A nanobody against a bacterial iron-molybdenum cofactor biosynthesis domain

The starting design was a nanobody of 124 residues, modelled against a bacterial dinitrogenase iron-molybdenum cofactor biosynthesis domain-containing protein. Residues are numbered sequentially along each chain, without an antibody numbering scheme.

Target: MLAIPVDIEYLSARSSHLFGNASVFALYDEKEDAFDFRDNPGCGNGIKTAEALIAWKVKKVTYAFLGDGPFKTMIDNGIDVYHIGKERMPLSKIVEGLKANRFIRVDPSNASEYLDPGTASGDCQCGCSHA

Starting design: QVQLVESGGSLVQPGGSLRLSCAASGRTSSIYNMGWFRQAPGKEREFVAAIRWSRGSPNYADSAKGRFTLSRDNTKNTVYLQMNSLKPDDTAVYYCAAAIPLRLSSGRRIKDYWGQGTQVTVSS

Backbone model:
Amino acid sequence: MLAIPVDIEYLSARSSHLFGNASVFALYDEKEDAFDFRDNPGCGNGIKTAEALIAWKVKKVTYAFLGDGPFKTMIDNGIDVYHIGKERMPLSKIVEGLKANRFIRVDPSNASEYLDPGTASGDCQCGCSHA
Amino acid sequence: QVQLVESGGSLVQPGGSLRLSCAASGRTSSIYNMGWFRQAPGKEREFVAAIRWSRGSPNYADSAKGRFTLSRDNTKNTVYLQMNSLKPDDTAVYYCAAAIPLRLSSGRRIKDYWGQGTQVTVSS
Repeated sequence: MLAIPVDIEYLSARSSHLFGNASVFALYDEKEDAFDFRDNPGCGNGIKTAEALIAWKVKKVTYAFLGDGPFKTMIDNGIDVYHIGKERMPLSKIVEGLKANRFIRVDPSNASEYLDPGTASGDCQCGCSHA
Repeated sequence: QVQLVESGGSLVQPGGSLRLSCAASGRTSSIYNMGWFRQAPGKEREFVAAIRWSRGSPNYADSAKGRFTLSRDNTKNTVYLQMNSLKPDDTAVYYCAAAIPLRLSSGRRIKDYWGQGTQVTVSS
């Protein structure tokens, strides 16, 4: 099962730049070639977001921006982490690109090159729907 | 099966205002999300605004924030898009969209439903 952070719950959605602050994830079932959407119970916290993906038994995740904490949490729990670039990409193109091995798989040997938390100095870019 | 009918598209001058409406009929009790996309000539269809039917908070594209307001009337299964301070770049066909979960023997699947579109033209 592949997890993709999104801002809206449509098949025509594009990926979100957010990870820990993404309010929703698209979940792609490769066997069924079908999407569902789940609210992020860890929204506001990257490590709690990673824990939610683990609890959902996610095996693959894509990201635009991702911090070290959630990255290590996911890698340590056997989730494959893919950097899709910094553009907001249509869900269908992410699935196509993943099947064609077009994205960088991130692991400890290349993480310094591809991880970027995106937020400097603690400013909150929050997709979560509360104060 | 859900049907979406848009109305309110018109020709307006720059700086003008316009209100679009979209009425849903059919199996509307399962609507998960409802809102608006638009497509300008030669461009990809893009998100404008949507609201989760059960939760009430609208989401807006950056291009719509501060100028457009999405509202709903739950008693009529209708959403409205109030568009203010219109610019020539807002010229597009505006499509109502609804996201509806379908239950299949293989599991749950989300499907998007679309209206026929309503033309908005912003020109002097």

The binder sat across a target loop and a neighboring strand. In the loop, the target's Tyr10 lay against the binder's Asn33, Ala50, Ala97, Ala99 and Asp112, and hydrogen-bonded to the backbone at binder positions 33 to 35 and 97. Framework residues met the target's Ile8, Ser12 and Arg14, while CDR2 arginines paired with its Glu9 and Asp39. CDR3 ran along target residues 32 to 37. All structures and binding effects described here were computed, and none was measured.

The first mutant, A97E, probably left the binder holding the target far less tightly. Ala97, at the base of CDR3, had rested against the target's Tyr10, and with glutamate there no reliable complex emerged. A longer, charged side chain may have found neither room nor water beside the ring.

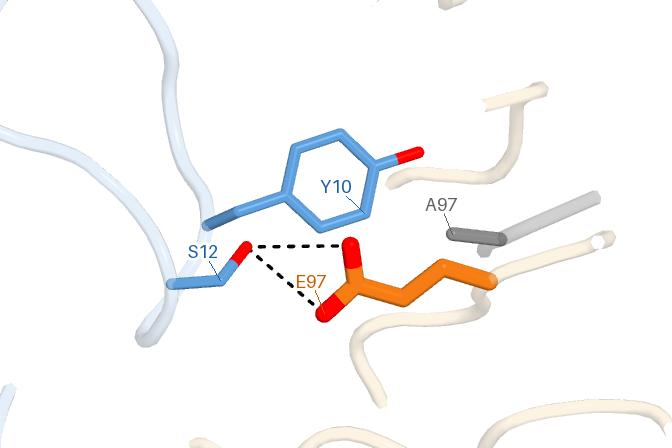
The A97E site with target Tyr10 and Ser12, showing the old side chain in gray, the new one in orange and target residues in blue. The close-ups each come from a single predicted structure, whose polar contacts are dashed; some don't hold up in repeat predictions, and the text doesn't count them.

A99F and R109M were evaluated together, and the prediction was strongly unfavorable. In CDR3, Ala99 had touched the target's Tyr10 and Arg109 its Ala34, but the mutant could not be placed with confidence. Added bulk near the tyrosine or the lost positive charge could have been responsible.

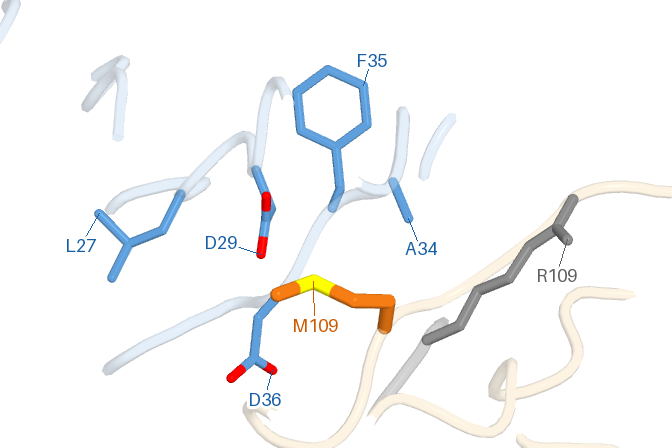
R109M with target Asp29, Ala34, Phe35 and Asp36.

With G35S engineered into CDR1, the target was expected to find the binder a much looser partner. The backbone of Gly35 had hydrogen-bonded to the target's Tyr10, and the serine mutant had no dependable binding geometry. Serine retains the same backbone groups, so its side chain presumably crowded the site or altered the local conformation.

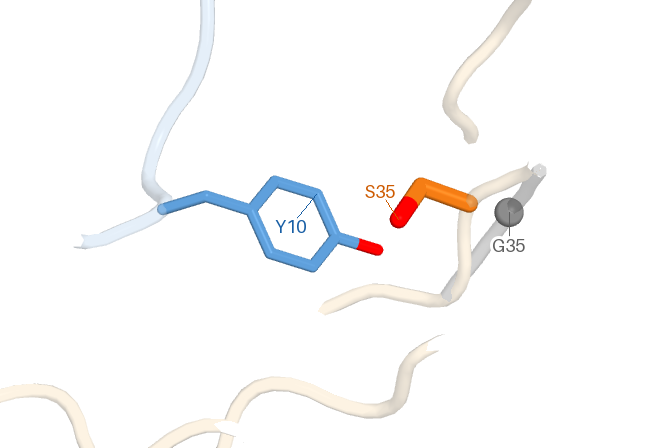
G35S laid onto the earlier design's pose, with target Tyr10.

Y32N, also in CDR1, probably made the binder grip more tightly. Tyr32 had leaned on the target's Glu9, whereas asparagine formed a hydrogen bond to it. An amide donor plausibly suited the carboxylate better than an aromatic ring did. This mutant became the working design.

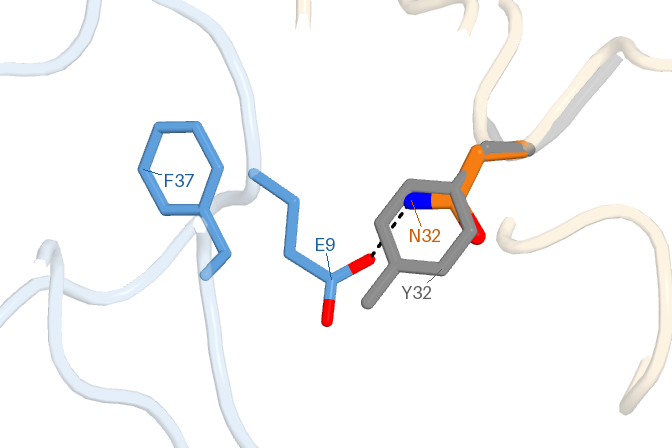
Y32N with target Glu9 and Phe37.

For S106P with G107I, in CDR3, the computed verdict was favorable. Proline gave up the serine's hydrogen bond to the target's Glu32 and only grazed that residue, while isoleucine reached the target's Asp29, where glycine had made no lasting contact. The binder's Arg109 gained a salt bridge to Glu32, and its Asn33 lost a hydrogen bond to the target's Glu9. A stiffer loop with more packing surface may have helped, although the replacements were not tested separately. Both were carried forward.

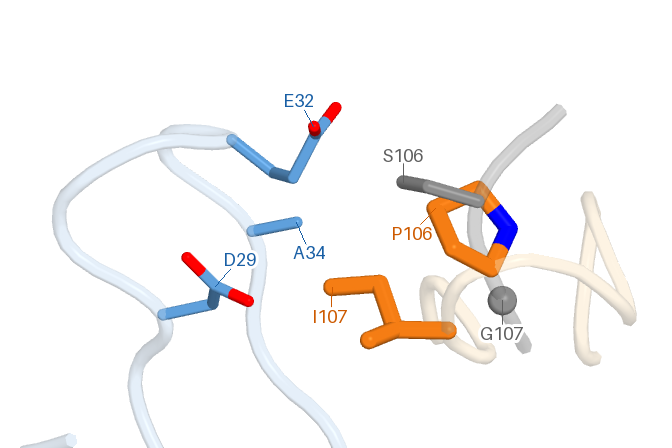
S106P and G107I with target Asp29, Glu32 and Ala34.

Given R52K and A97K, the binder was predicted to be a far looser partner. Arg52 in CDR2 had formed salt bridges with the target's Glu9 and Asp39, and Ala97 had adjoined its Tyr10. No trustworthy complex was obtained. Lysine at 97 may have been too long, like glutamate before it, but the effect of R52K could not be separated.

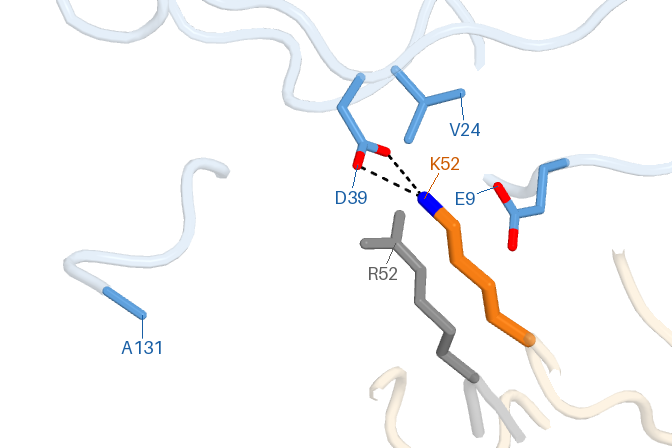
R52K with target Glu9, Val24, Asp39 and Ala131.

L104S probably tightened binding. Neither leucine nor serine at this CDR3 position kept in contact with the target, yet the neighbors gained interactions: Arg103 paired with the target's Glu32, Ile107 settled against its Asp36, and Arg108 made a backbone hydrogen bond to that aspartate. The benefit therefore seemed indirect, perhaps through a change in how the loop lay. Ser104 joined the working design.

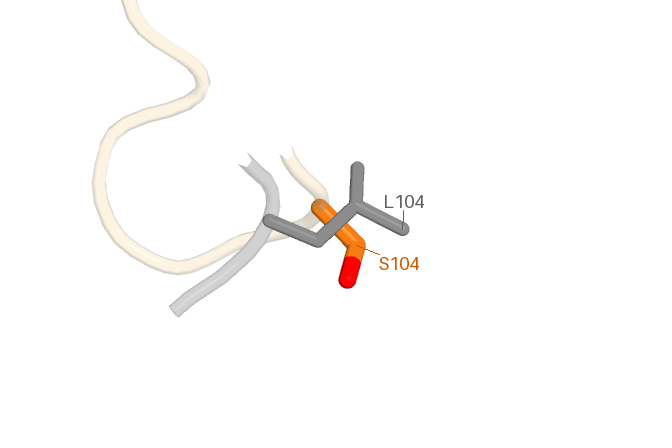
L104S, with no target residue close enough to be drawn.

S30G, in CDR1, was assessed next, and the prediction was heavily unfavorable. Neither residue engaged the target persistently. Farther away, the binder's Ile110 gained contact with the target's Asp36 and its Ile107 left the target's Ala34. These small shifts did not explain so large a loss.

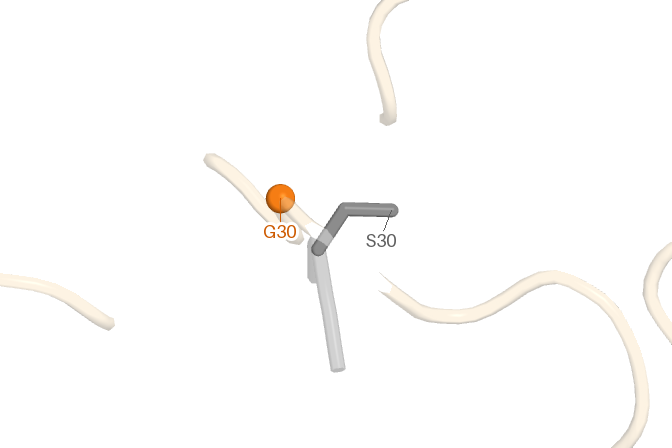
S30G, with no target residue near enough to appear.

With A98R and D112F in CDR3, the target was expected to find a much weaker partner. Ala98 had only brushed the target's Tyr10, but Asp112 had lain against Tyr10 and Leu11 and hydrogen-bonded to Ser12 and the backbone of Leu11 and Ser12. The mutant gave no credible arrangement. Phenylalanine cannot supply those side-chain bonds, and arginine added bulk and charge, so either could have done the damage.

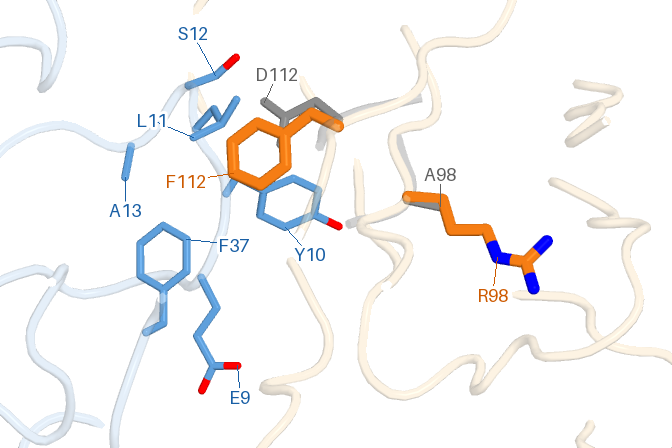
D112F and A98R laid onto the earlier design's pose, with target Tyr10, Leu11 and Ser12.

G35E with A97S probably weakened binding greatly. Both original binder residues had made backbone hydrogen bonds to the target's Tyr10, and the mutant's placement was uncertain. Since even serine had been poorly tolerated at 35, glutamate was a likely culprit, leaving the effect of serine at 97 unresolved.

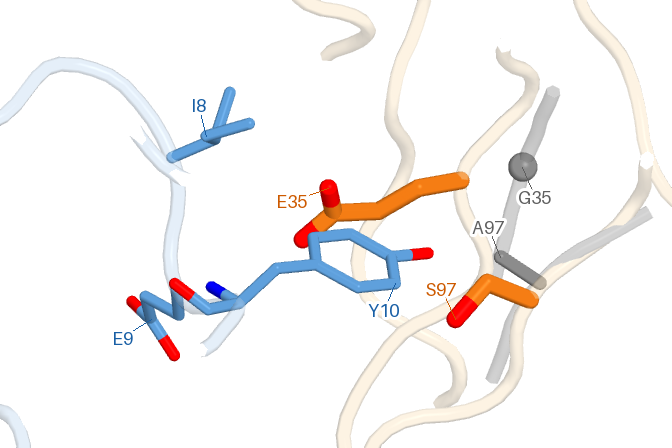
G35E and A97S laid onto the earlier design's pose, with target Ile8, Glu9 and Tyr10.

For S57T, in CDR2, the computed effect was neutral. Serine had no sustained contact, and threonine merely skimmed the target's His130. An extra methyl group at the edge of the interface apparently mattered little, and the working design kept serine.

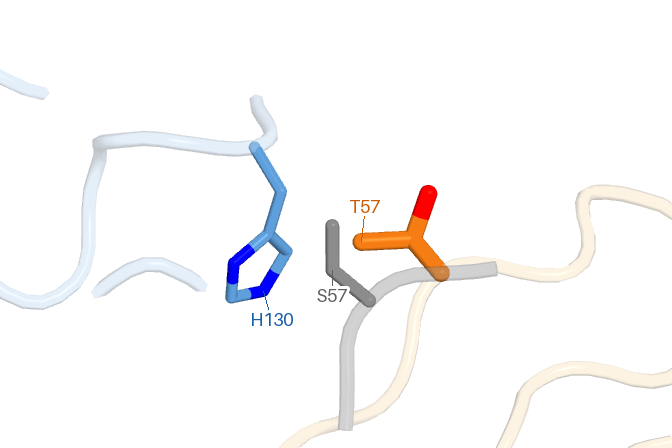
S57T with target His130.

A98L was predicted to make the binder a looser partner. Like the alanine, leucine made only glancing contact with the target's Tyr10, so the contacts offered no clear explanation. The larger side chain may have disturbed the base of CDR3, and it was not retained.

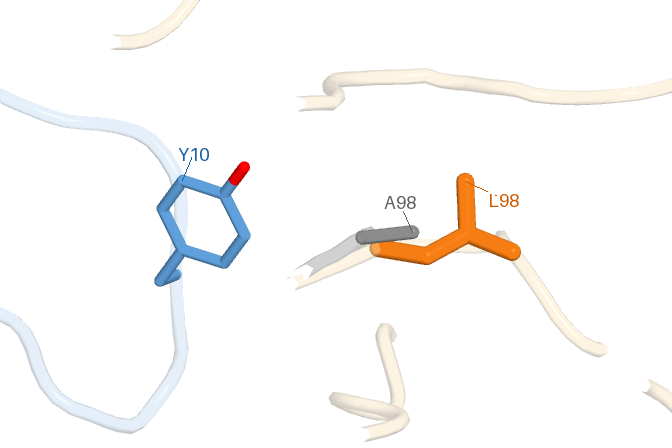
A98L with target Tyr10.

R103Y and S105G together probably left the binder holding on more tightly. Tyrosine surrendered the arginine's salt bridge to the target's Glu32 and lightly touched its Asp36, while position 105 stayed clear of the target. Elsewhere in CDR3, Arg108 gained a salt bridge to the target's Glu9, and Ile107 traded the target's Asp29 for its Arg38. The binder's Asn59 lost a hydrogen bond to the backbone of target Asp7 and took over packing on target Ile8 from the binder's Phe37. The gain seemed to come from this reseating, and neither replacement could be credited alone. Both entered the working design.

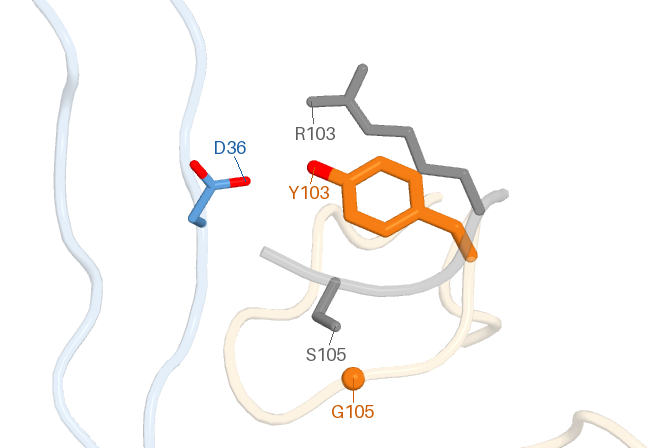
R103Y and S105G, with the old binder laid onto the new pose and target Asp36 drawn.

A99L was evaluated alone, and the prediction was sharply unfavorable. Alanine had fitted against the target's Tyr10, whereas leucine yielded no convincing complex. This agreed with the earlier mutant containing phenylalanine here, and suggested that space counted for more than added hydrophobicity.

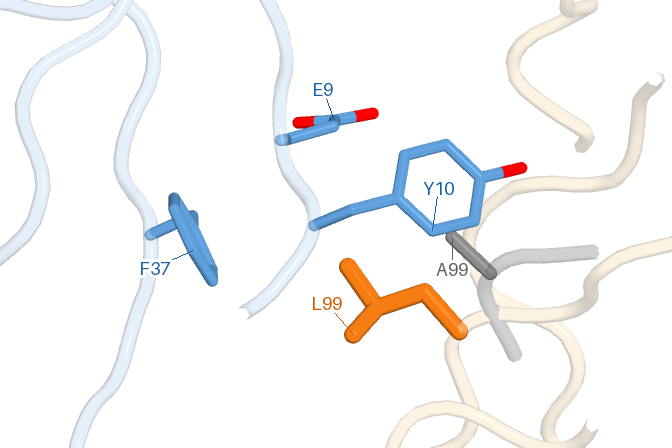
A99L with target Glu9, Tyr10 and Phe37.

With R108K, the target was expected to find an essentially unchanged partner. Arg108 had paired with the target's Glu9 and Asp39 and made a main-chain hydrogen bond with its Phe37. Lysine lost only the Asp39 pairing, and the binder's Arg109 gained packing on the target's Asp36. Another long cation evidently sufficed, though the working design kept arginine.

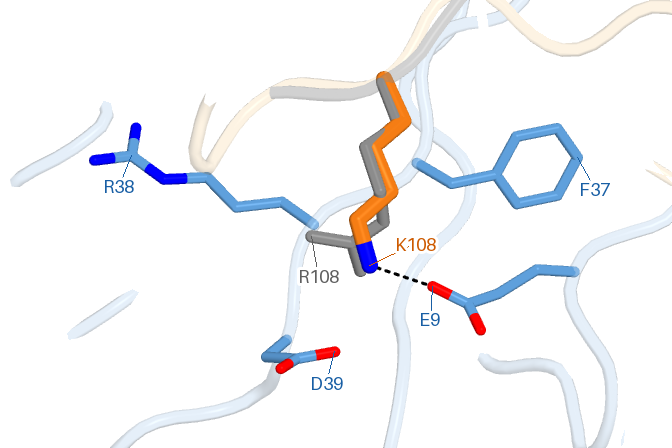
R108K with target Glu9, Phe37, Arg38 and Asp39.

R108N probably loosened binding. Asparagine rested on the target's Asp36, without the arginine's salt bridges or its main-chain bond to the target's Phe37, and the binder's Ile107 left the target's Arg38. New contacts from the binder's Asn33 to target Glu9 and Tyr10, and from Asn59 to the backbone of target Asp7, did not compensate. Set beside lysine, this suggested a need for reach and positive charge.

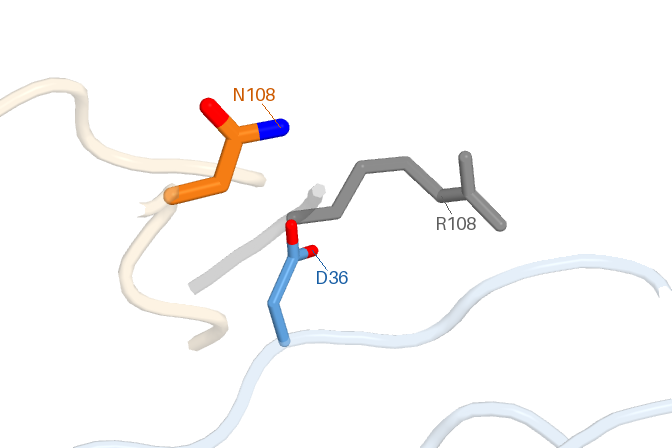
R108N, with the old binder laid onto the new pose and target Asp36 drawn.

The best design overall carried Y32N, R103Y, L104S, S105G, S106P and G107I. Its interface was modelled with confidence, and it was predicted to bind far better than the starting design.

Final design: QVQLVESGGSLVQPGGSLRLSCAASGRTSSINNMGWFRQAPGKEREFVAAIRWSRGSPNYADSAKGRFTLSRDNTKNTVYLQMNSLKPDDTAVYYCAAAIPLYSGPIRRIKDYWGQGTQVTVSS

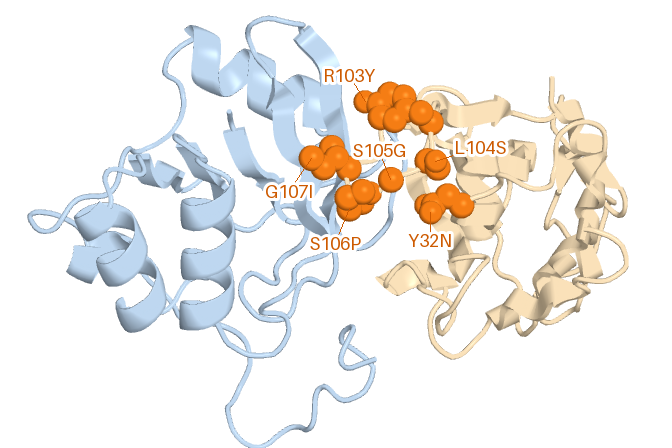
The whole final complex, with the target in pale blue, the binder in pale orange and side chains that differ from the start as orange spheres.

The predictions favored, above all, leaving room for the target's Tyr10, with glycine at binder position 35 and alanine at 97, 98 and 99. Every mutant that enlarged one of these fared worse. Around that site, the best design retained Asp112 against the target's Leu11 and Ser12, framework aromatics against its Ile8 and Ser12, and Glu44 opposite its Arg14, although none of these was tested alone.

On the target's acidic surface, the predictions favored a hydrogen-bonding asparagine at binder position 32 and arginine or lysine at 108, both facing Glu9. The binder's Arg52 and Arg109 paired with further target carboxylates, but their individual worth remained unknown. The most productive region was binder positions 103 to 107, where the sequence Tyr, Ser, Gly, Pro, Ile appeared to seat CDR3 better along the target strand. The changes to avoid were bulk or charge beside the target's Tyr10, a short neutral side chain at binder position 108, and glycine at binder position 30, despite that residue's lack of lasting contact with the target.